# Mutating a nanobody against LYR motif-containing protein 2

The target is LYR motif-containing protein 2 from Microgastrinae.

Target sequence: MLNKISSSSMNLKQFLVRQQVITLYRNILRTIRKIPAKEDQNYFLDWARSEFKANKSITDEFAIKSLIVHGENSMKELEKNLNYSK

Starting nanobody, numbered sequentially along the chain: QVQLQESGGGLVQAGGSLRLSCAASGNTSSINIMGWYRQAPGKEREFVAGIYAGMERYADSVKGRFTISRDNAKNTVYLQMNSLKPEDTAVYYCAAKSIGGAGRYWGQGTQVTVSS

Here is the predicted structure of the unmutated complex.
């Protein structure tokens, strides 16, 4: 007799989205640590914490993915300007 | 050197709106972070809003009422202030700096007065 277990598959999309959020946050923090001045690091840390906190309250996958794209674009712009500063 | 010139302040009734502008001139190519601070009589200067590319920050007291934006072609930052309250009465200062720079450039300030 085959035993059907169906509930675990419902979490795969949620797991993958959560991994994307975690990876993005880590990359943002890594980029922020490259900033020479602590005052500027604190500016971007406050921004990142605010964005991540707001993301924790959003349950809609499409809205979360839209915030991920916004974060990626913001990180790319920061990295670009850090290279110009050097 | 960078010079910052604010404009758009004035007297407005509670519930009203104002739009502040801050034009940057001089050696602006290194300016990355721009924003607004305010200082009410007898109080310390406090952060209002900041912008770096698409990264906007707001003080909790103004979230949902104020919107910061930047026109890179004009080197100008704007503060749209809606649903103004008497507590918003202050001198508003534009500020600018480069990432990693030691100091911050300040404008002269523009008075915003919100009457009940």
């Amino acid at each position: 007799m085959l035993n059907k277990i169906s509930s675990s598959s419902m979490n795969l999309k949620q797991f993958l989205v959560r991994q994307q959020v975690i990876t993005l946050y880590r990359n943002i923090l890594r980029t922020i640590r490259k900033i020479p001045a602590k005052e500027d690091q604190n500016y971007f840390l406050d921004w990142a914490r605010s964005e991540f906190k707001a993301n924790k309250s959003i349950t809609d996958e499409f809205a979360i993915k839209s915030l991920i794209v916004h974060g990626e674009n913001s990180m790319k712009e920061l990295e670009k300007n850090l290279n110009y500063s050097k | 050197q960078v010079q910052l010139q604010e404009s758009g302040g004035g007297l407005v009734q509670a519930g009203g709106s104002l739009r502040l502008s801050c034009a940057a001139s001089g050696n602006t190519s290194s300016i990355n972070i721009m924003g607004w601070y305010r200082q009410a009589p007898g109080k310390e200067r406090e952060f209002v809003a900041g912008i770096y590319a698409g990264m906007e920050r707001y003080a909790d007291s103004v979230k949902g009422r104020f919107t910061i934006s930047r026109d890179n072609a004009k080197n100008t930052v704007y503060l749209q202030m809606n649903s103004l309250k008497p507590e918003d009465t202050a001198v508003y200062y534009c500020a600018a700096k480069s990432i990693g720079g030691a100091g911050r450039y300040w404008g002269q300030g523009t008075q915003v007065t919100v009457s009940s």

All structures and binding outcomes here are predictions from a modeled interface, not measurements.

1. Does the G50I variant hold onto the target as well as the starting design? No, it is predicted to hold on less well. The binder's Gly50, in CDR2, only grazes target Tyr43. Isoleucine adds a branched side chain where there was none, but the variant cannot be placed reliably on the target, so no new contacts explain the loss. The starting design remains the running best.

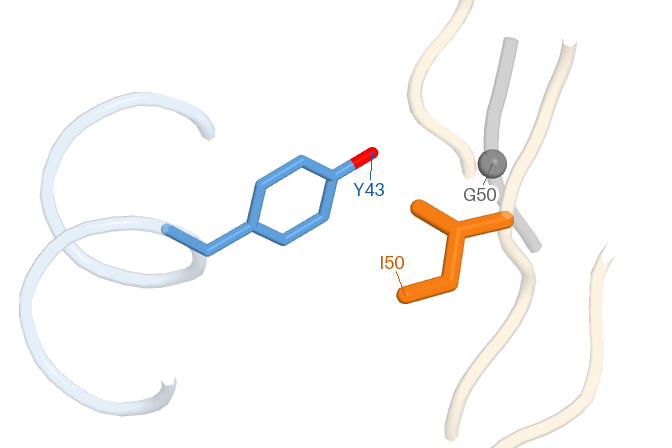
G50I beside target Tyr43, with the old side chain in gray, the new one in orange and target residues in blue. Dashes in these pictures mark polar contacts in a single prediction; the text goes by what most predictions agree on, which may be fewer bonds.

2. True or false: Y52F strengthens binding to the target. False; predicted binding is essentially unchanged. In CDR2, Tyr52 lies against target Phe44, Leu78 and Asn81, and hydrogen-bonds to Asn81 and the backbone of Glu77. Phenylalanine gives up the hydrogen bonds but touches all of those residues, which suggests that the ring matters more than the hydroxyl. The mutation is not kept.

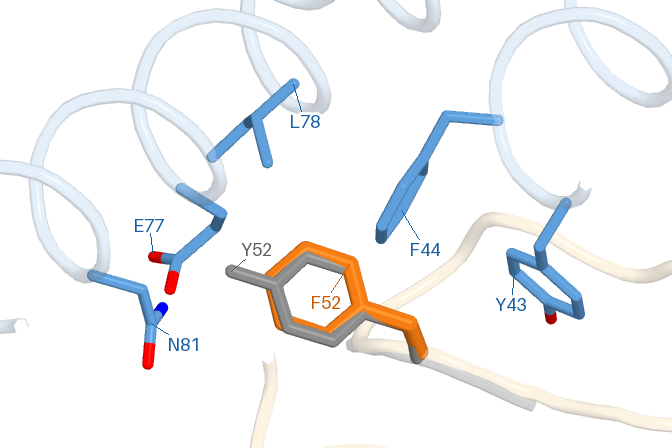
Y52F among target Phe44, Glu77, Leu78 and Asn81.

3. What is the expected affinity change for the I33L variant? None to speak of. Ile33 in CDR1 rests on target Tyr43 and Phe44, while leucine reaches only Tyr43. Binder Phe47 gains contact with target Tyr43, and binder Ile99 trades target Ile35 for Asp40. Binder Tyr52 loses its backbone bond to target Glu77 and its packing against Asn81. These gains and losses may cancel, and the running best keeps Ile33.

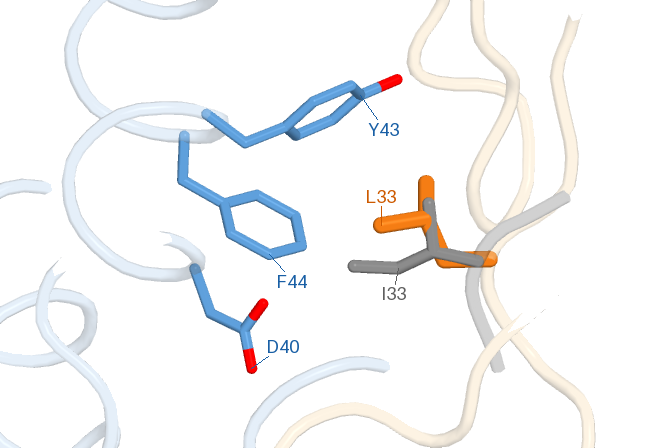
I33L near target Asp40, Tyr43 and Phe44.

4. Would G50I/Y52F/G54D/R57S hurt the binder's grip on the target? No, it is predicted to improve it, and this variant becomes the running best. All four mutations lie in CDR2. Ile50 and Asp54 settle against target Tyr43 and His70 respectively, which the glycines only brushed, and Phe52 occupies the tyrosine's patch. Arg57 lay along target Tyr43, Asp46 and Trp47 with a salt bridge to Asp46; the smaller serine stays against Tyr43 and hydrogen-bonds to its backbone and to Asp46. Target Tyr43 also exchanges its contacts with binder Ile33 and Ile51 for the framework's Tyr37 and Phe47. Binder Asn32 meets target Asn81, and binder Gly100 loses its backbone bond to target Asp40. No single mutation can take the credit, but since G50I was unfavorable alone, they may work together to reseat the loop.

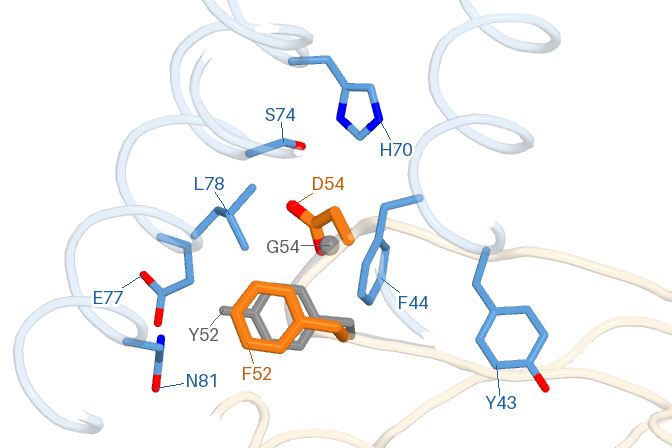
Y52F and G54D with target Phe44, His70, Glu77, Leu78 and Asn81.

5. How would F52Y/Y58L/I99Y/R104F change the binder's engagement with the target? It greatly weakens predicted engagement. In the running best, Phe52 sits in the patch around target Phe44, and binder Tyr58 hardly reaches target Asp46. In CDR3, Ile99 touches target Ile35 and Asn81, and Arg104 forms a salt bridge with target Glu39. The variant has no dependable bound structure. Losing the charge or crowding position 99 could be responsible, but the effects cannot be separated, and all four mutations are dropped.

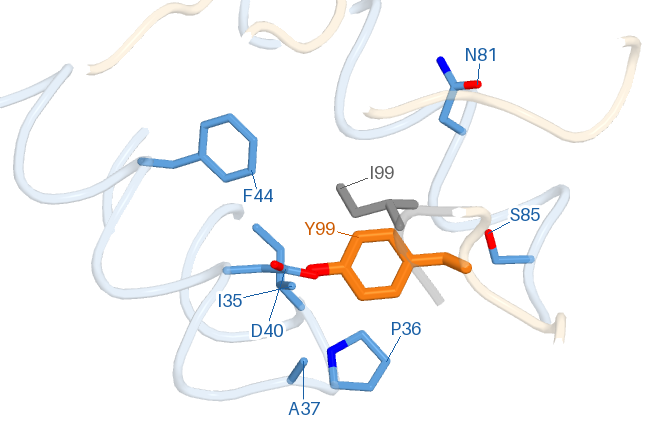
I99Y, overlaid on the earlier design's pose, near target Ile35, Phe44 and Asn81.

6. With CDR2 now altered, does the I33L variant hold on as well as the running best? Yes, and it is predicted to hold even better. Ile33 now touches only target Phe44. Leucine, which branches farther from the backbone, keeps that contact and also reaches target Asp40, while binder Ser98 gains a hydrogen bond to target Ser85. The same mutation was neutral in step 3, so its value appears to depend on its surroundings. Leu33 is carried forward.

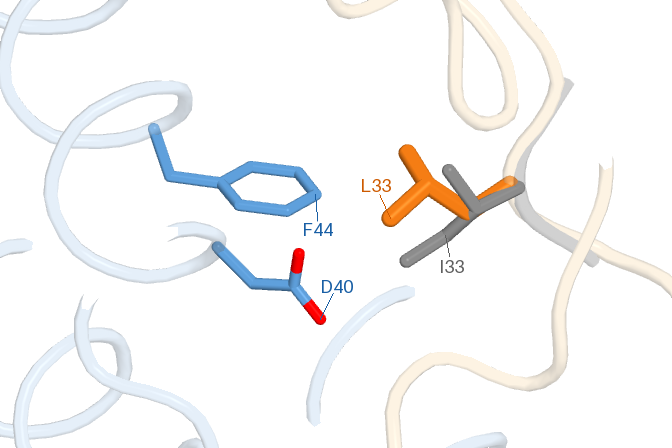
I33L beside target Asp40 and Phe44.

7. True or false: G100Y strengthens binding to the target. False; modeled binding gets weaker. Gly100 in CDR3 makes a backbone hydrogen bond to target Ser85. Tyrosine instead leans on target Asn81 and Ser85 and bonds to the Asn81 backbone. Meanwhile, binder Ser98 lets go of target Ser85, and binder Ile99 of target Asn81. The large ring apparently does not repay what it displaces, so the mutation is set aside.

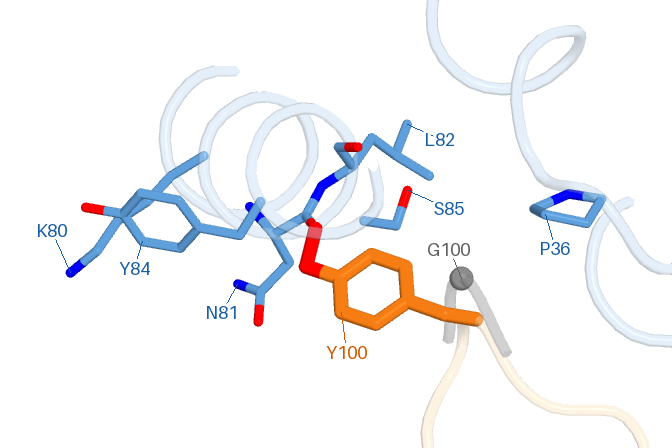
G100Y with target Pro36, Asn81, Leu82 and Ser85.

8. What is the expected affinity change for the G100L variant? An increase. Leucine replaces the glycine's backbone bond with packing against target Pro36, Leu82 and Ser85. Binder Ser98 and Ile99 lose the same contacts as in step 7, so those losses alone do not decide the outcome. The likely difference is that leucine reaches the nonpolar Pro36 and Leu82 of the target, which tyrosine missed. Leu100 joins the running best.

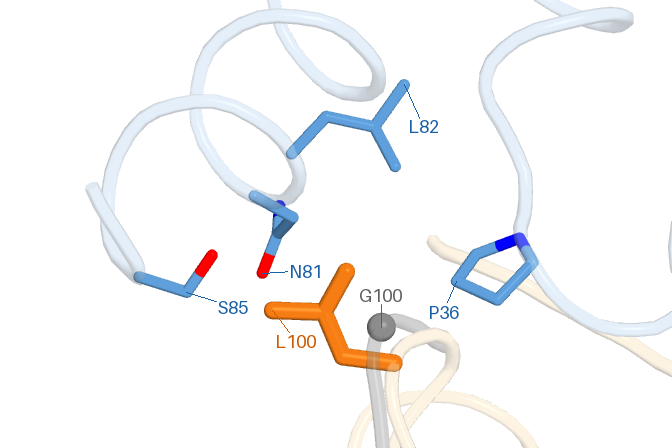
G100L with target Pro36, Asn81, Leu82 and Ser85.

9. Would I99T hurt the binder's grip on the target? Yes, it is predicted to weaken binding sharply. Binder Ile99 now lies against target Ile35 and Phe44, both hydrophobic. Threonine is similarly branched but shorter, and its hydroxyl probably suits these neighbors poorly. No reliable complex emerges to confirm this, and Ile99 stays.

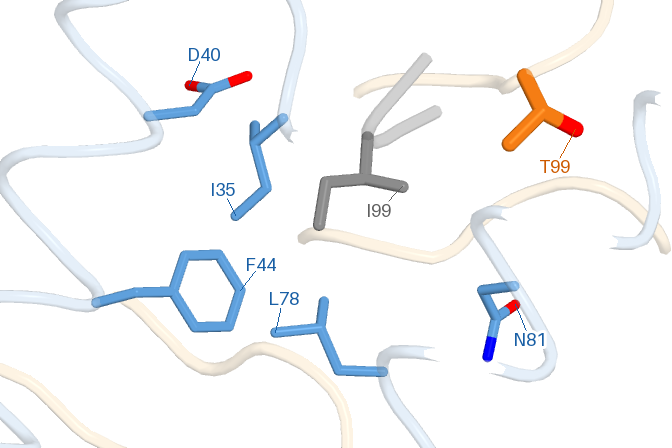
I99T, overlaid on the earlier design's pose, near target Ile35, Phe44 and Leu78.

10. How would R104I change the binder's engagement with the target? It weakens modeled engagement severely. Binder Arg104 forms salt bridges with target Glu39 and Asp40. Isoleucine, shorter and uncharged, finds no lasting contact, and the binder shifts on the target. The arginine seems to anchor CDR3 to this acidic patch, and it is retained.

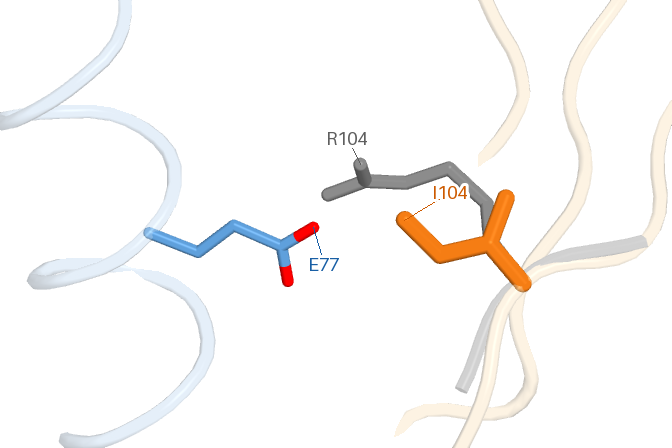
R104I, with the old binder overlaid on the new pose and target Glu77 drawn.

11. Does the F52Y/A53P variant still hold onto the target as well as before? No, it is predicted to hold on far less well. Binder Phe52 contacts target Phe44, Glu77, Leu78 and Asn81, and binder Ala53 rests on that same Glu77. The variant's placement is too uncertain to give contacts. Tyrosine and phenylalanine were interchangeable in step 2, so suspicion falls on proline constraining the CDR2 backbone, although the surroundings have changed and proline is not tested alone. Neither mutation is kept.

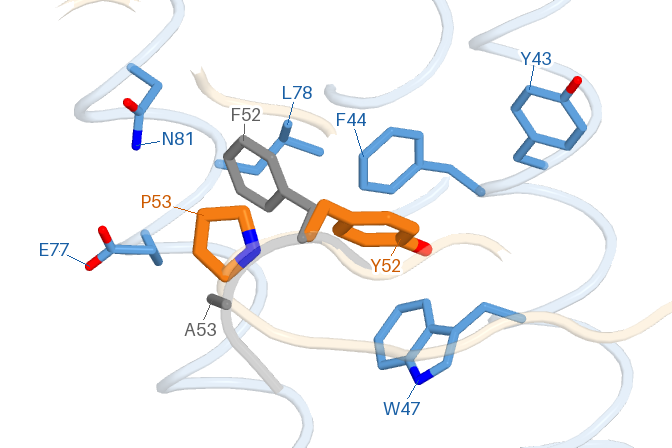
F52Y/A53P, overlaid on the earlier design's pose, near target Phe44, Glu77, Leu78 and Asn81.

12. True or false: E56T strengthens binding to the target. False; computed binding stays about the same. Glu56 in CDR2 only skims target Trp47, and threonine does likewise. Neither side chain appears to contribute much at this edge of the interface, and the running best is unchanged.

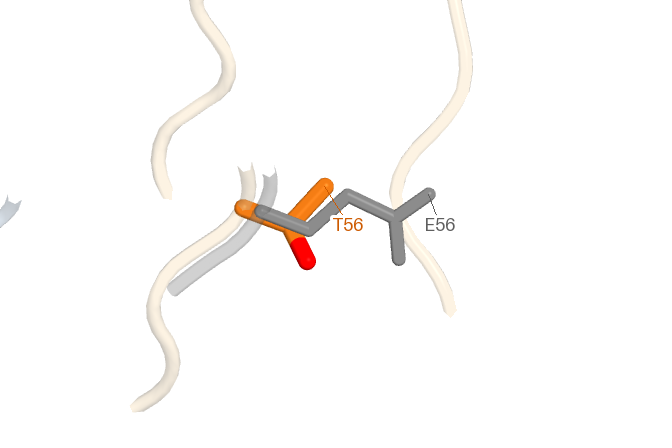
E56T, with no target residue close enough to be drawn.

13. What is the expected affinity change for the L33Y/L100I variant? A large decrease. Binder Tyr33 keeps the leucine's contacts with target Asp40 and Phe44 and adds a hydrogen bond to Asp40. Binder Ile100 still touches target Pro36, Leu82 and Ser85. The only contact lost is the packing of binder Lys97 against target Asp40, which hardly explains so large a drop. Tyrosine may crowd the lysine, or isoleucine may fit less snugly. Both mutations are discarded.

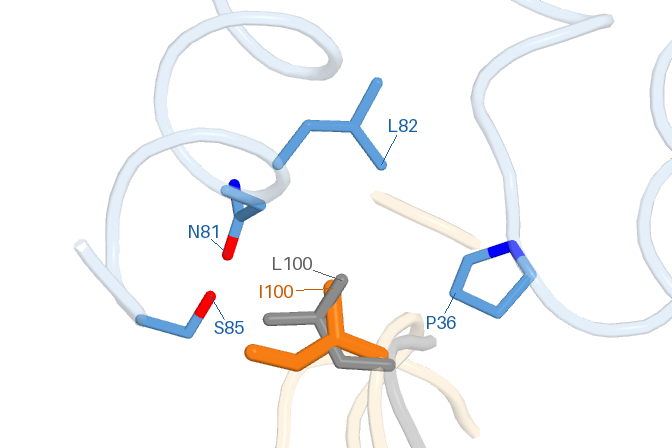
L100I with target Pro36, Asn81, Leu82 and Ser85.

14. Would A53S hurt the binder's grip on the target? No, binding is expected to hold steady. Binder Ala53 sits against target Glu77, whereas serine makes only glancing contact. Loosening this small contact seems to cost little, and the hydroxyl finds no steady partner on the target. Ala53 stays.

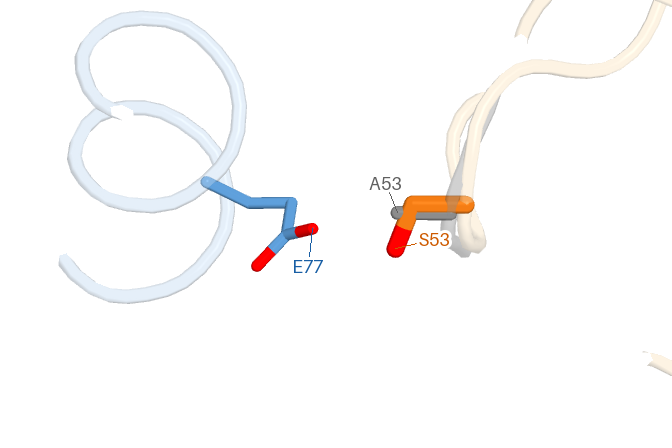
A53S beside target Glu77.

15. How would L33I/S98N change the binder's engagement with the target? It strengthens predicted engagement, and both mutations enter the running best. The restored Ile33 only brushes target Asp40 and Phe44, which leucine pressed against, and neither serine nor asparagine at CDR3 position 98 holds a steady target contact. Elsewhere, binder Ile50 gains target Phe44 as binder Ile99 loses it, and binder Met55 gains target Leu78. The benefit may come indirectly from closer hydrophobic packing by CDR2, but it cannot be assigned to either mutation.

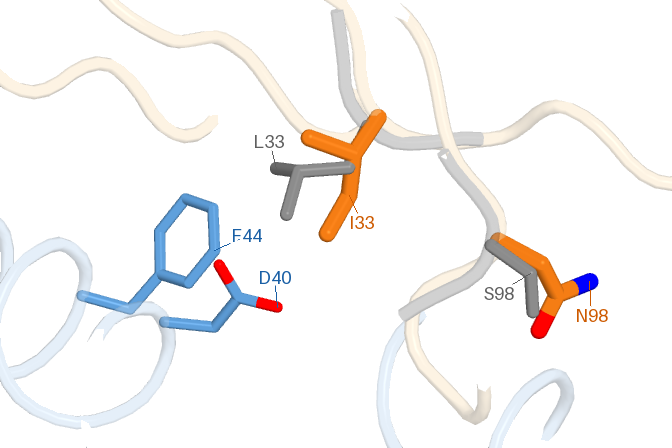
L33I/S98N with target Asp40 and Phe44.

16. Does the L100K variant still hold onto the target as well as before? No, its modeled hold is weaker. Lysine keeps the leucine's contact with target Leu82 but loses Pro36 and Ser85, although binder Ile99 regains target Asn81. A charged tip probably suits this largely nonpolar patch less well than a branched hydrocarbon does. Leu100 remains.

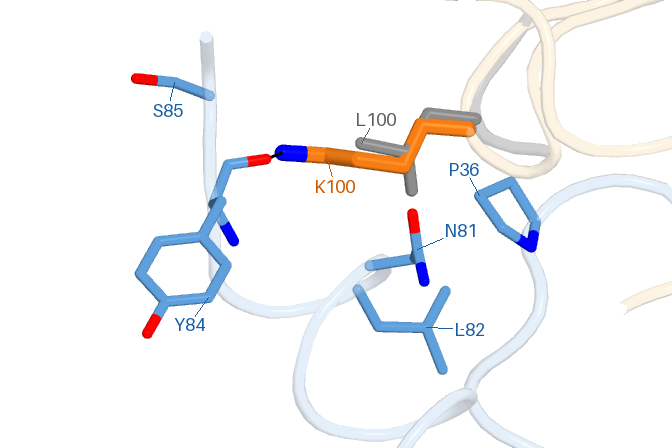
L100K with target Pro36, Leu82 and Ser85.

17. True or false: I99N strengthens binding to the target. False; predicted binding gets much weaker. Binder Ile99 now packs only against target Ile35, yet with asparagine there the binder finds no trustworthy position. Together with the threonine result in step 9, this suggests that the site needs a hydrophobic side chain even when its contacts look modest. The mutation is rejected.

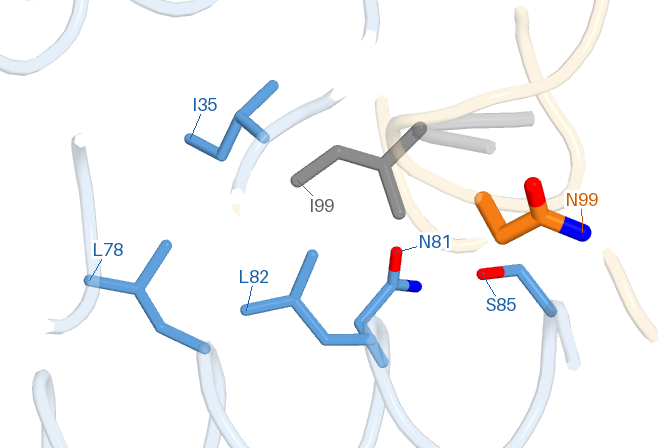
I99N near target Ile35, Leu78, Asn81 and Leu82.

18. What is the expected affinity change for the K97T/I99V variant? A steep decrease. Lys97 in CDR3 forms a salt bridge with target Asp40, which threonine cannot make. Valine stays hydrophobic but shortens the side chain facing target Ile35. Either change could matter, and the variant's bound arrangement is too uncertain to show which. Neither is carried forward.

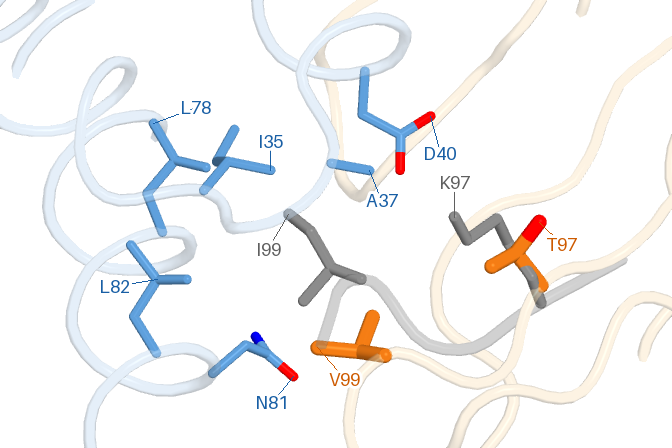
K97T/I99V, overlaid on the earlier design's pose, near target Ile35, Asp40 and Leu78.

19. Would I50G hurt the binder's grip on the target? Yes, it is predicted to weaken binding greatly. Binder Ile50 lies against the rings of target Tyr43 and Phe44. With glycine, that packing disappears, and target Tyr43 trades its hydrogen bond with binder Tyr37 for backbone hydrogen bonds with binder Gly50, Ile51, Phe52 and Met55. These apparently cannot replace the nonpolar contact. Isoleucine was unfavorable in step 1, so its worth here probably depends on the other mutations adopted since. Ile50 stays.

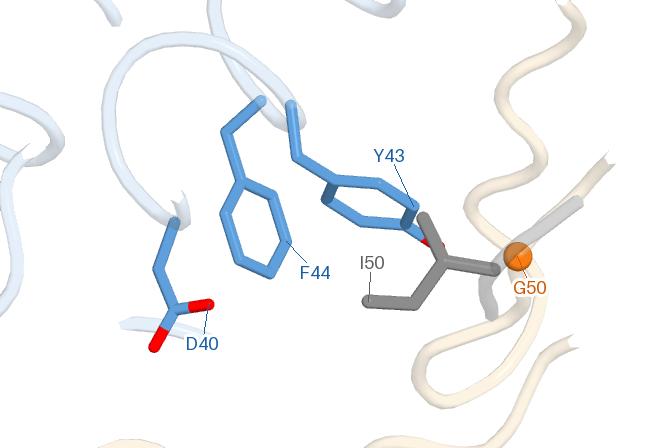
I50G near target Asp40, Tyr43 and Phe44.

The overall best is the design from step 15. It carries G50I/Y52F/G54D/R57S/S98N/G100L and is predicted to bind far better than the starting nanobody.

Final sequence: QVQLQESGGGLVQAGGSLRLSCAASGNTSSINIMGWYRQAPGKEREFVAIIFADMESYADSVKGRFTISRDNAKNTVYLQMNSLKPEDTAVYYCAAKNILGAGRYWGQGTQVTVSS

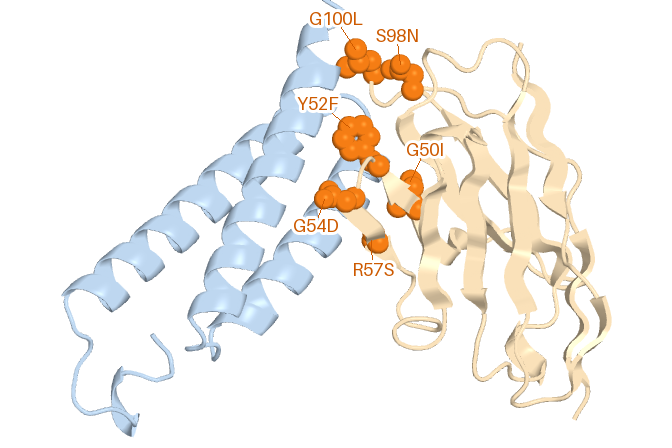
The whole final complex, with the target in pale blue, the binder in pale orange and the side chains that differ from the start as orange spheres.

Against this target, the predictions favor a hydrophobic CDR2 face. Binder Ile50, Phe52 and Met55 together cover target Tyr43, Phe44, Trp47 and Leu78, supported by the framework's Tyr37 and Phe47. Ile50 is favored only in designs that also carry Phe52, Asp54 and Ser57, so these are best kept as a set. In CDR3, the predictions favor aliphatic side chains beside positive charges: Ile99 on target Ile35, Leu100 on target Pro36 and Leu82, and Arg104 at target Glu39. Binder Lys97 at target Asp40 probably helps too, though it is never changed alone.

Binder positions 53 and 56 tolerate the small polar residues tried, and the choice between isoleucine and leucine at 33 depends on context. The predictions argue against polar residues at 99, tyrosine or lysine at 100, removing the charge at 104, and returning to glycine at 50 in the altered CDR2. Proline at 53 and tyrosine at 33 are also suspect, although each appears only alongside another mutation.